# Side-chain substitutions in a minibinder against an archaeal nucleotidyltransferase domain protein

An isoleucine flanked by aspartates stood out on the target, a nucleotidyltransferase domain-containing protein from Candidatus Pacearchaeota archaeon. It lay in a mostly helical site, covered by three helices of a 79-residue minibinder. All structures and binding effects described here were computed, not measured.

Target sequence: MRREILTKIESVNEIAEEIGKDENVVAVYLFGSYASGKQHPLSDIDLCVIIKDRNKEYETTLPASDNLDVSFFHRLPITIKYRVFTEGKALLIKDRNFVDDLRIDTVNEYIDFKPHLNKFLFERFKCTI

Starting binder sequence: MMEGMRKFLERYGGDPARLRQNLESLLRYLQSLLKAFQEGDKDNEEYRKVKNEEERQAAIRDIKHDIVMIKFLIEALDQ

Predicted starting complex, target first:
Amino acid sequence: MRREILTKIESVNEIAEEIGKDENVVAVYLFGSYASGKQHPLSDIDLCVIIKDRNKEYETTLPASDNLDVSFFHRLPITIKYRVFTEGKALLIKDRNFVDDLRIDTVNEYIDFKPHLNKFLFERFKCTI
Amino acid sequence: MMEGMRKFLERYGGDPARLRQNLESLLRYLQSLLKAFQEGDKDNEEYRKVKNEEERQAAIRDIKHDIVMIKFLIEALDQ
């Protein structure tokens, strides 16, 4: 049990480094149960890959295995993108400015699904114009 | 300034100082809301809408996520 979990963690770090050899890859995030600490021995490991040029997505091959789920960040639903940044753990960041910019864009998009936040921000700025 | 922040500023009026002030006020509101949900404050308007413990815990998780991202936005504005 403990040794198997440690082996999986070491394996994901190696997988993230291998994915990161592709010049199009900007970052790799761990998310889902392993990032939030809710994993059990049979949980899948969820990885999210951020690429800089979506037009070259087909040139980036993502690994696949029975216990590993690897997805492109830009194909995730907005609610999952938000969780990647709020619960996820960065395994690799090659361009921090790109990732930070993407985090801001994610919040900007997600606010439309958060009436409390949007109302609070919008109403306070609306009076300035 | 990062392109994402520029777009965010344009959406909300373009003044970085005012946006920062509003984000700080929003952060304080969210922290108060989190406390109300954690303590079960029946005087809080939003908590009164909660029907069961599962909804309460889901709301707590959502509020915590929002706090993480609002703190990030404030830090990003300071750069």

Each candidate was built on the baseline, the best design so far, and its substitutions were carried forward only where stated. Substitutions always refer to the binder.

Candidate 1. R11Y/R61N gave a large loss in predicted affinity. On helix 1, binder R11 had hydrogen-bonded to target N108 and formed a salt bridge with target D112, while R61 on binder helix 3 had paired with target E87. The variant could not be placed reliably, perhaps because neither neutral replacement could preserve those charge pairs.

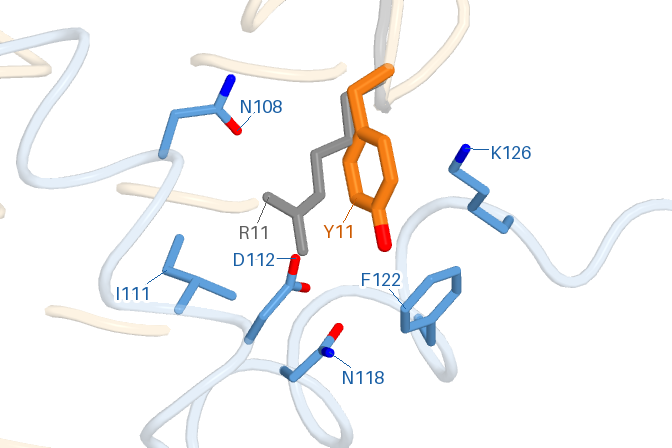
R11Y near target N108, I111 and D112, with the old side chain gray, the new one orange and target residues blue. Throughout, dashed lines are the polar contacts of just the one model drawn; the text goes by what most predictions agree on, which may be fewer bonds.

Candidate 2. For F8L/H65S, predicted affinity stayed about level, and the baseline was retained. On binder helix 1, L8 kept the phenylalanine's contact with target N108 but lost target I111. On binder helix 3, S65 gave up packing against target Y82 and E87, kept a hydrogen bond to E87 and added one to target T86. Binder K7 also lost its salt bridge, so gains and losses may have cancelled.

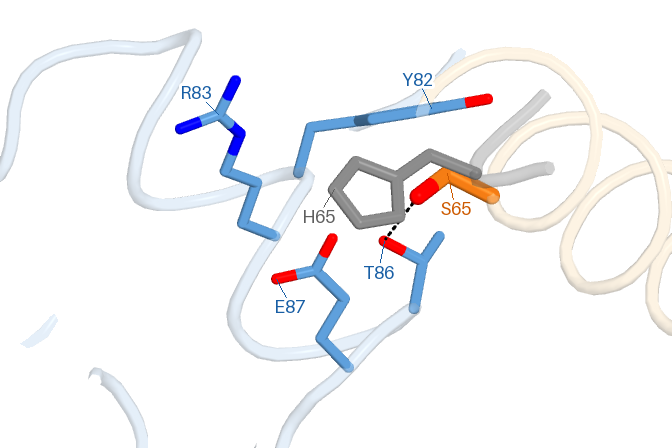
H65S beside target Y82, R83, T86 and E87.

Candidate 3. D62I/M69D behaved in the model as a weaker binder. On helix 3, binder D62 had only grazed target K114, whereas binder M69 had rested against target Y82, T86 and V107. No dependable structure emerged. A carboxylate in that largely nonpolar spot was a plausible cause, though neither substitution was tested alone.

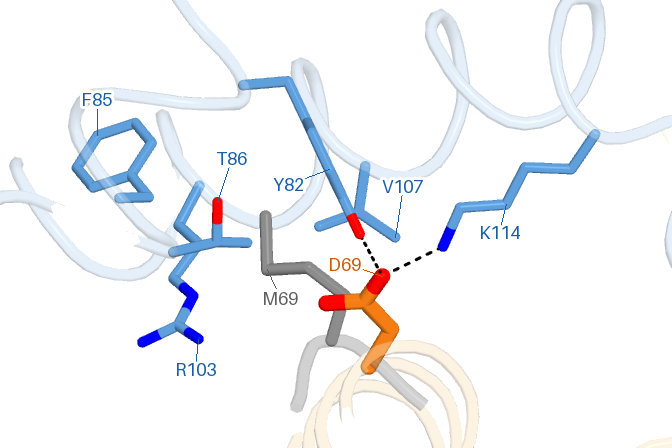
M69D among target Y82, T86 and V107.

Candidate 4. The R11N/F72V variant was predicted to bind far less tightly than the baseline, and its position was uncertain. F72, on binder helix 3, had lain across target D100, R103 and I104, the isoleucine among the aspartates. Valine offers much less surface, and asparagine cannot replace the salt bridge of binder R11, so either could have hurt.

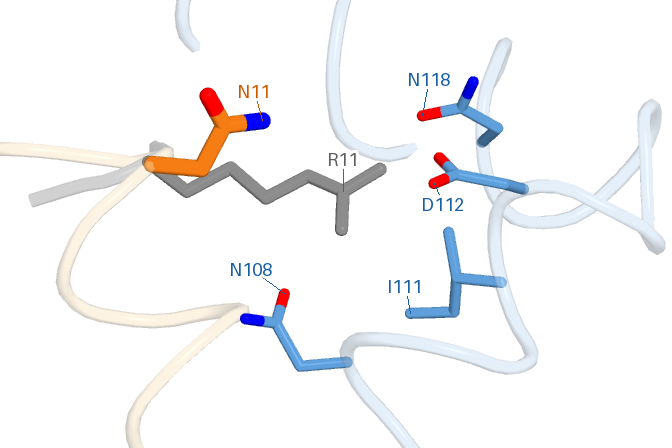
R11N overlaid on the baseline pose, near target N108 and D112.

Candidate 5. R11T brought a loss in computed affinity. The short threonine only brushed target N108 and K126, without arginine's hydrogen bonds or its bridge to target D112. Polar links from binder K7 to target D105 and from binder Y12 to target N118 also vanished, suggesting that the arginine helped seat helix 1.

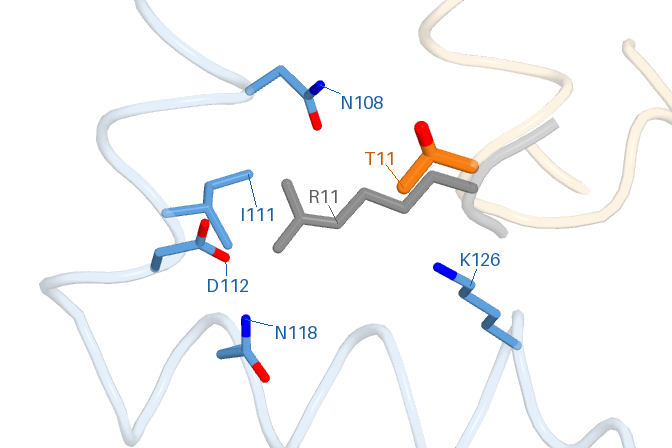
R11T with target N108, D112 and K126.

Candidate 6. For Y29W/D66N, predicted affinity fell. On binder helix 2, W29 leaned on target F120 as the tyrosine had. On binder helix 3, N66 kept the aspartate's hydrogen bond to target Y82 but lost the salt bridge to target K114 and the contact with target L117. That hinted at a role for the negative charge, without ruling out the tryptophan.

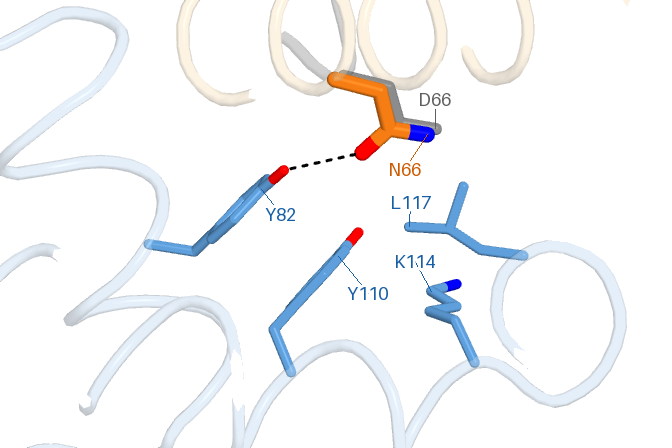
D66N beside target Y82, K114 and L117.

Candidate 7. L73A was modelled as a severely compromised binder, with no trustworthy placement. L73, on binder helix 3, had covered target I104 and V107. Alanine was probably too short to reach across this hydrophobic patch.

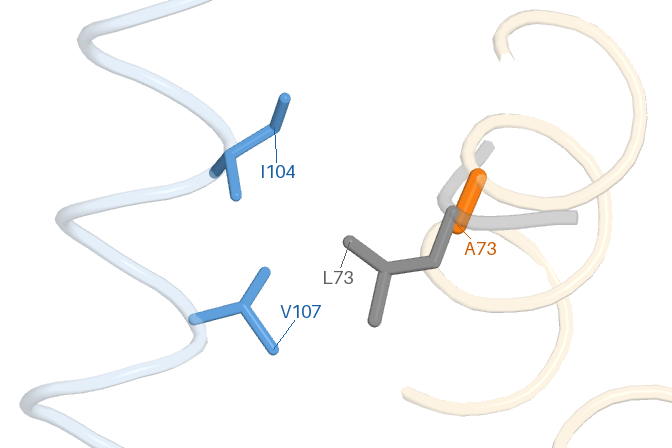
L73A superimposed on the baseline pose, with target I104 and V107.

Candidate 8. The L23F variant was expected to bind much more weakly. L23, on binder helix 2, had scarcely reached target L121, so lost contact alone did not explain the result. The ring may have crowded the interface or the binder's own core, but the complex was too uncertain to tell.

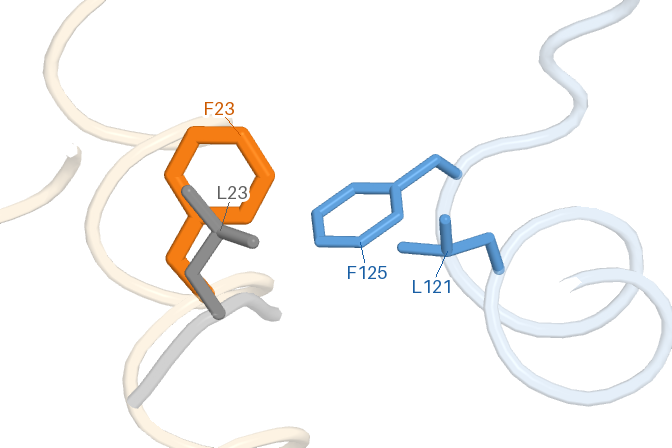
L23F near target L121 and F125.

Candidate 9. K7E/L73K produced a steep loss in predicted affinity and no clear binding arrangement. K7, on binder helix 1, had paired with target D105, which glutamate would tend to repel. Lysine at binder position 73 would bring charge to the nonpolar target residues I104 and V107. Either mismatch could have been responsible.

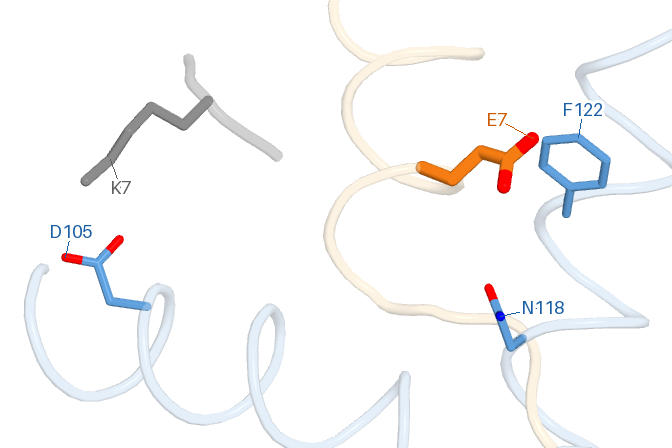
K7E overlaid on the baseline pose, with target D105, N118 and F122.

Candidate 10. For L26F/F72Y, computed affinity dropped sharply, and the new contacts could not be established. L26, on binder helix 2, had nestled among target L117, F120 and L121, where a rigid ring might not fit. Tyrosine at binder position 72 added a hydroxyl that may have been hard to accommodate against target D100, R103 and I104.

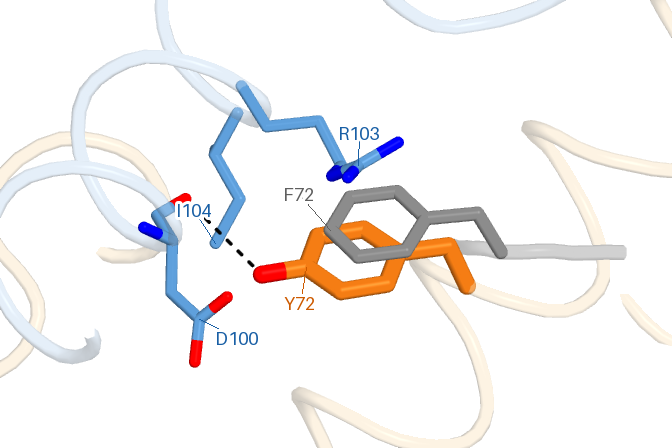
F72Y beside target D100, R103 and I104.

Candidate 11. M5I/K7Y behaved as a much poorer binder in the prediction, which left its orientation unresolved. On helix 1, binder M5 had touched target I104, and binder K7 had bridged to target D105. Branched isoleucine might fit less readily than flexible methionine, and tyrosine lacks lysine's charge.

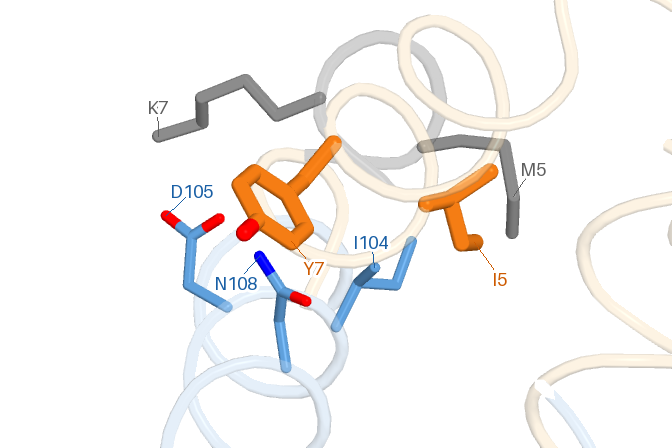
M5I/K7Y laid over the baseline pose, near target I104, D105 and N108.

Candidate 12. The R11G variant was predicted to bind far less tightly and could not be positioned with confidence. Glycine removed the side chain that had engaged target N108 and D112. It also favors helices poorly, so it may have loosened binder helix 1.

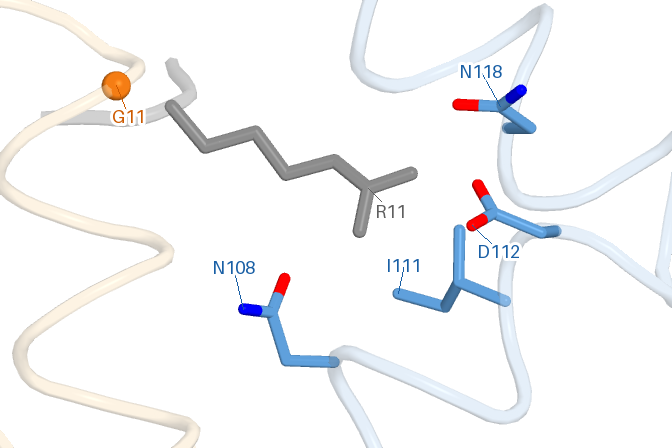
R11G superimposed on the baseline pose, with target N108 and D112.

Candidate 13. L19R caused a large loss in modelled affinity, leaving no reliable complex to inspect. L19, on binder helix 2, had sat against target F125. A charged side chain presumably suited that aromatic contact, or the binder's own packing, less well than leucine.

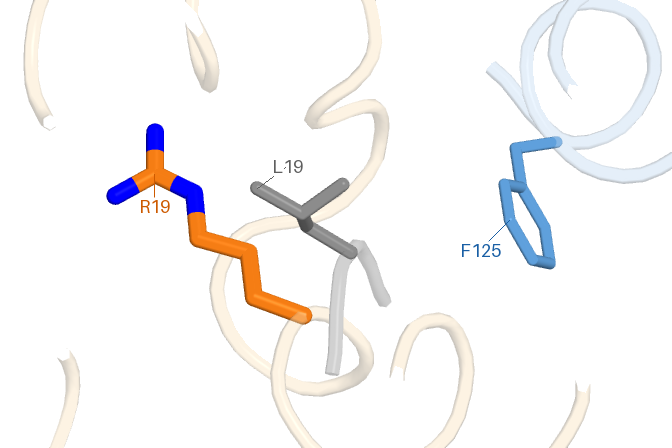
L19R next to target F125.

Candidate 14. For E3P/A76Q, predicted affinity rose, and this became the baseline. On binder helix 3, Q76 packed against target I104, which alanine had hardly reached. Binder P3 lost the glutamate's backbone hydrogen bond to target D101, but proline often suits the start of a helix, and it removed a negative charge near an acidic patch. Either substitution could have supplied the gain.

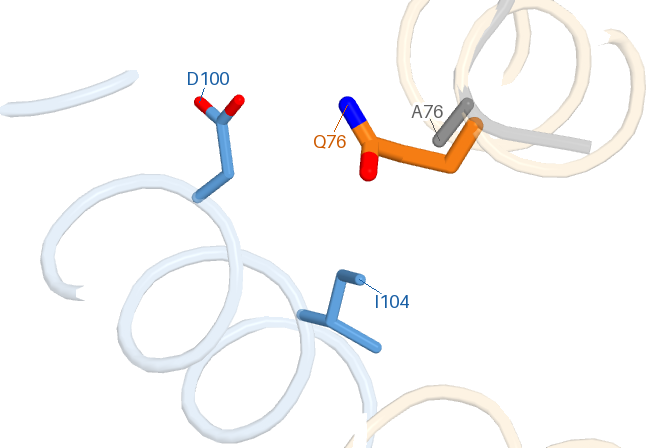
A76Q beside target D100 and I104.

Candidate 15. L26A was computed to be a far weaker binder, with an unsettled placement. In the new baseline, binder L26 had contacted target F120 and L121, and alanine probably left a gap there. Together with the earlier phenylalanine variant, which carried a second substitution, this suggested a preference for a leucine-sized group.

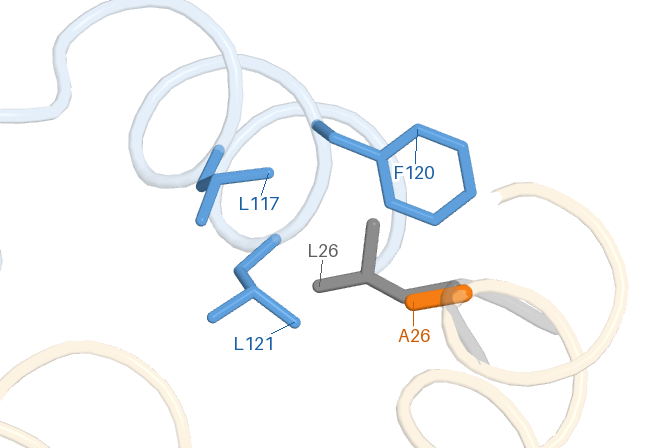
L26A overlaid on the baseline pose, among target L117, F120 and L121.

Candidate 16. The M2L/H65S variant was predicted to bind more tightly, and both substitutions were kept. In the binder's N-terminal loop, L2 preserved methionine's contacts with target N97, D100 and D101 and added target I104. Binder S65 again hydrogen-bonded to target T86 and E87, and binder R61 gained packing against that glutamate. The added hydrophobic contact may have helped, but serine's share remained unknown because it had earlier been paired with F8L.

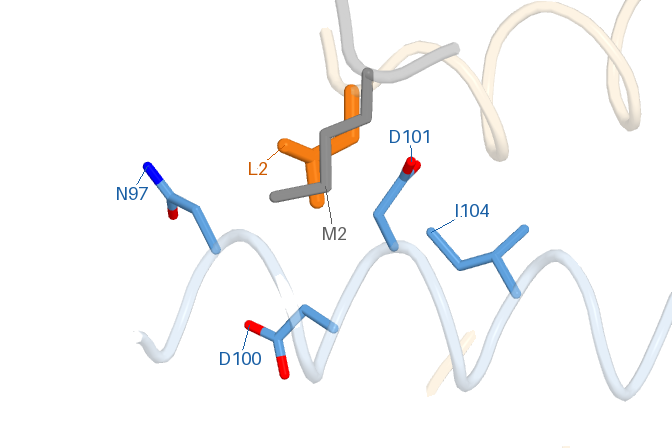
M2L with target N97, D100, D101 and I104.

Candidate 17. Y12K led to a large loss in predicted affinity. On binder helix 1, lysine retained the tyrosine's hydrogen bond to target N118 and its contact with target F122, but lost target L121 and F125. The ring's broad nonpolar face therefore seemed to supply something the hydrogen bond could not.

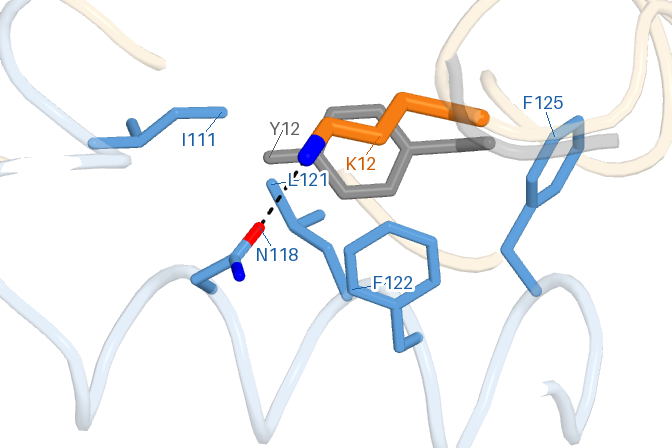
Y12K among target N118, L121, F122 and F125.

Candidate 18. For M69A, modelled affinity rose, and the substitution was carried forward. Binder A69 still met target Y82 and V107 but no longer target T86, so the contacts did not explain the gain. A small nonpolar group may have let helix 3 settle more comfortably than methionine did, without the charge of the aspartate tried earlier.

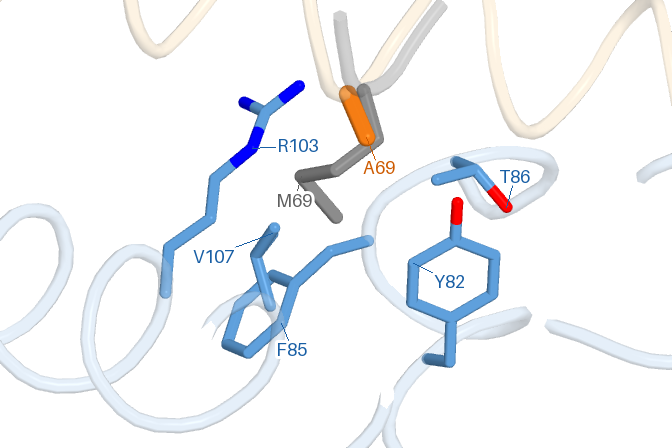
M69A beside target Y82, T86 and V107.

The best design overall was candidate 18, which carried M2L/E3P/H65S/M69A/A76Q and was predicted to be far better than the starting binder.

Final binder sequence: MLPGMRKFLERYGGDPARLRQNLESLLRYLQSLLKAFQEGDKDNEEYRKVKNEEERQAAIRDIKSDIVAIKFLIEQLDQ

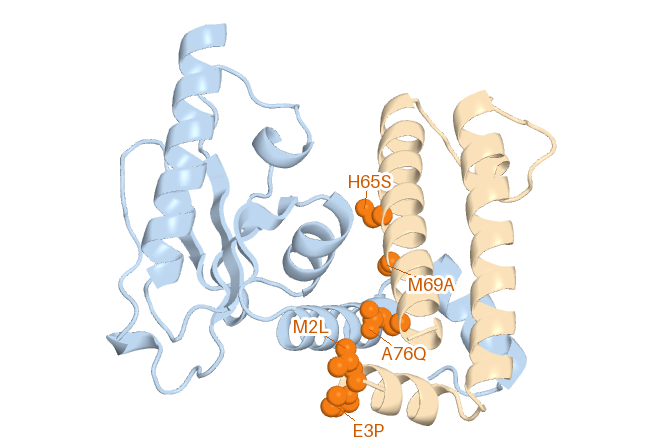
The final complex, with the target pale blue, the binder pale orange and side chains that differ from the start as orange spheres.

The predictions favored covering two hydrophobic regions of the target. Around target I104 and V107, they favored leucine at binder position 73 and alanine at 69, alongside binder L2, M5, F72 and Q76, whose individual contributions were not isolated. Along the target stretch from L117 to F125, they favored an aromatic ring at binder position 12 and leucines at 19, 23 and 26.

Around those regions, the preferred designs matched the target's charges. The clearest case was binder R11 facing target N108 and D112. Evidence for binder K7, R61 and D66, opposite target D105, E87 and K114 respectively, came only from paired substitutions, as did that for a small hydrogen-bonding serine at binder position 65. The predictions argued against breaking these salt bridges, putting charge into nonpolar contacts, trimming binder L26 or L73 to alanine, and enlarging the leucines of binder helix 2 to phenylalanine.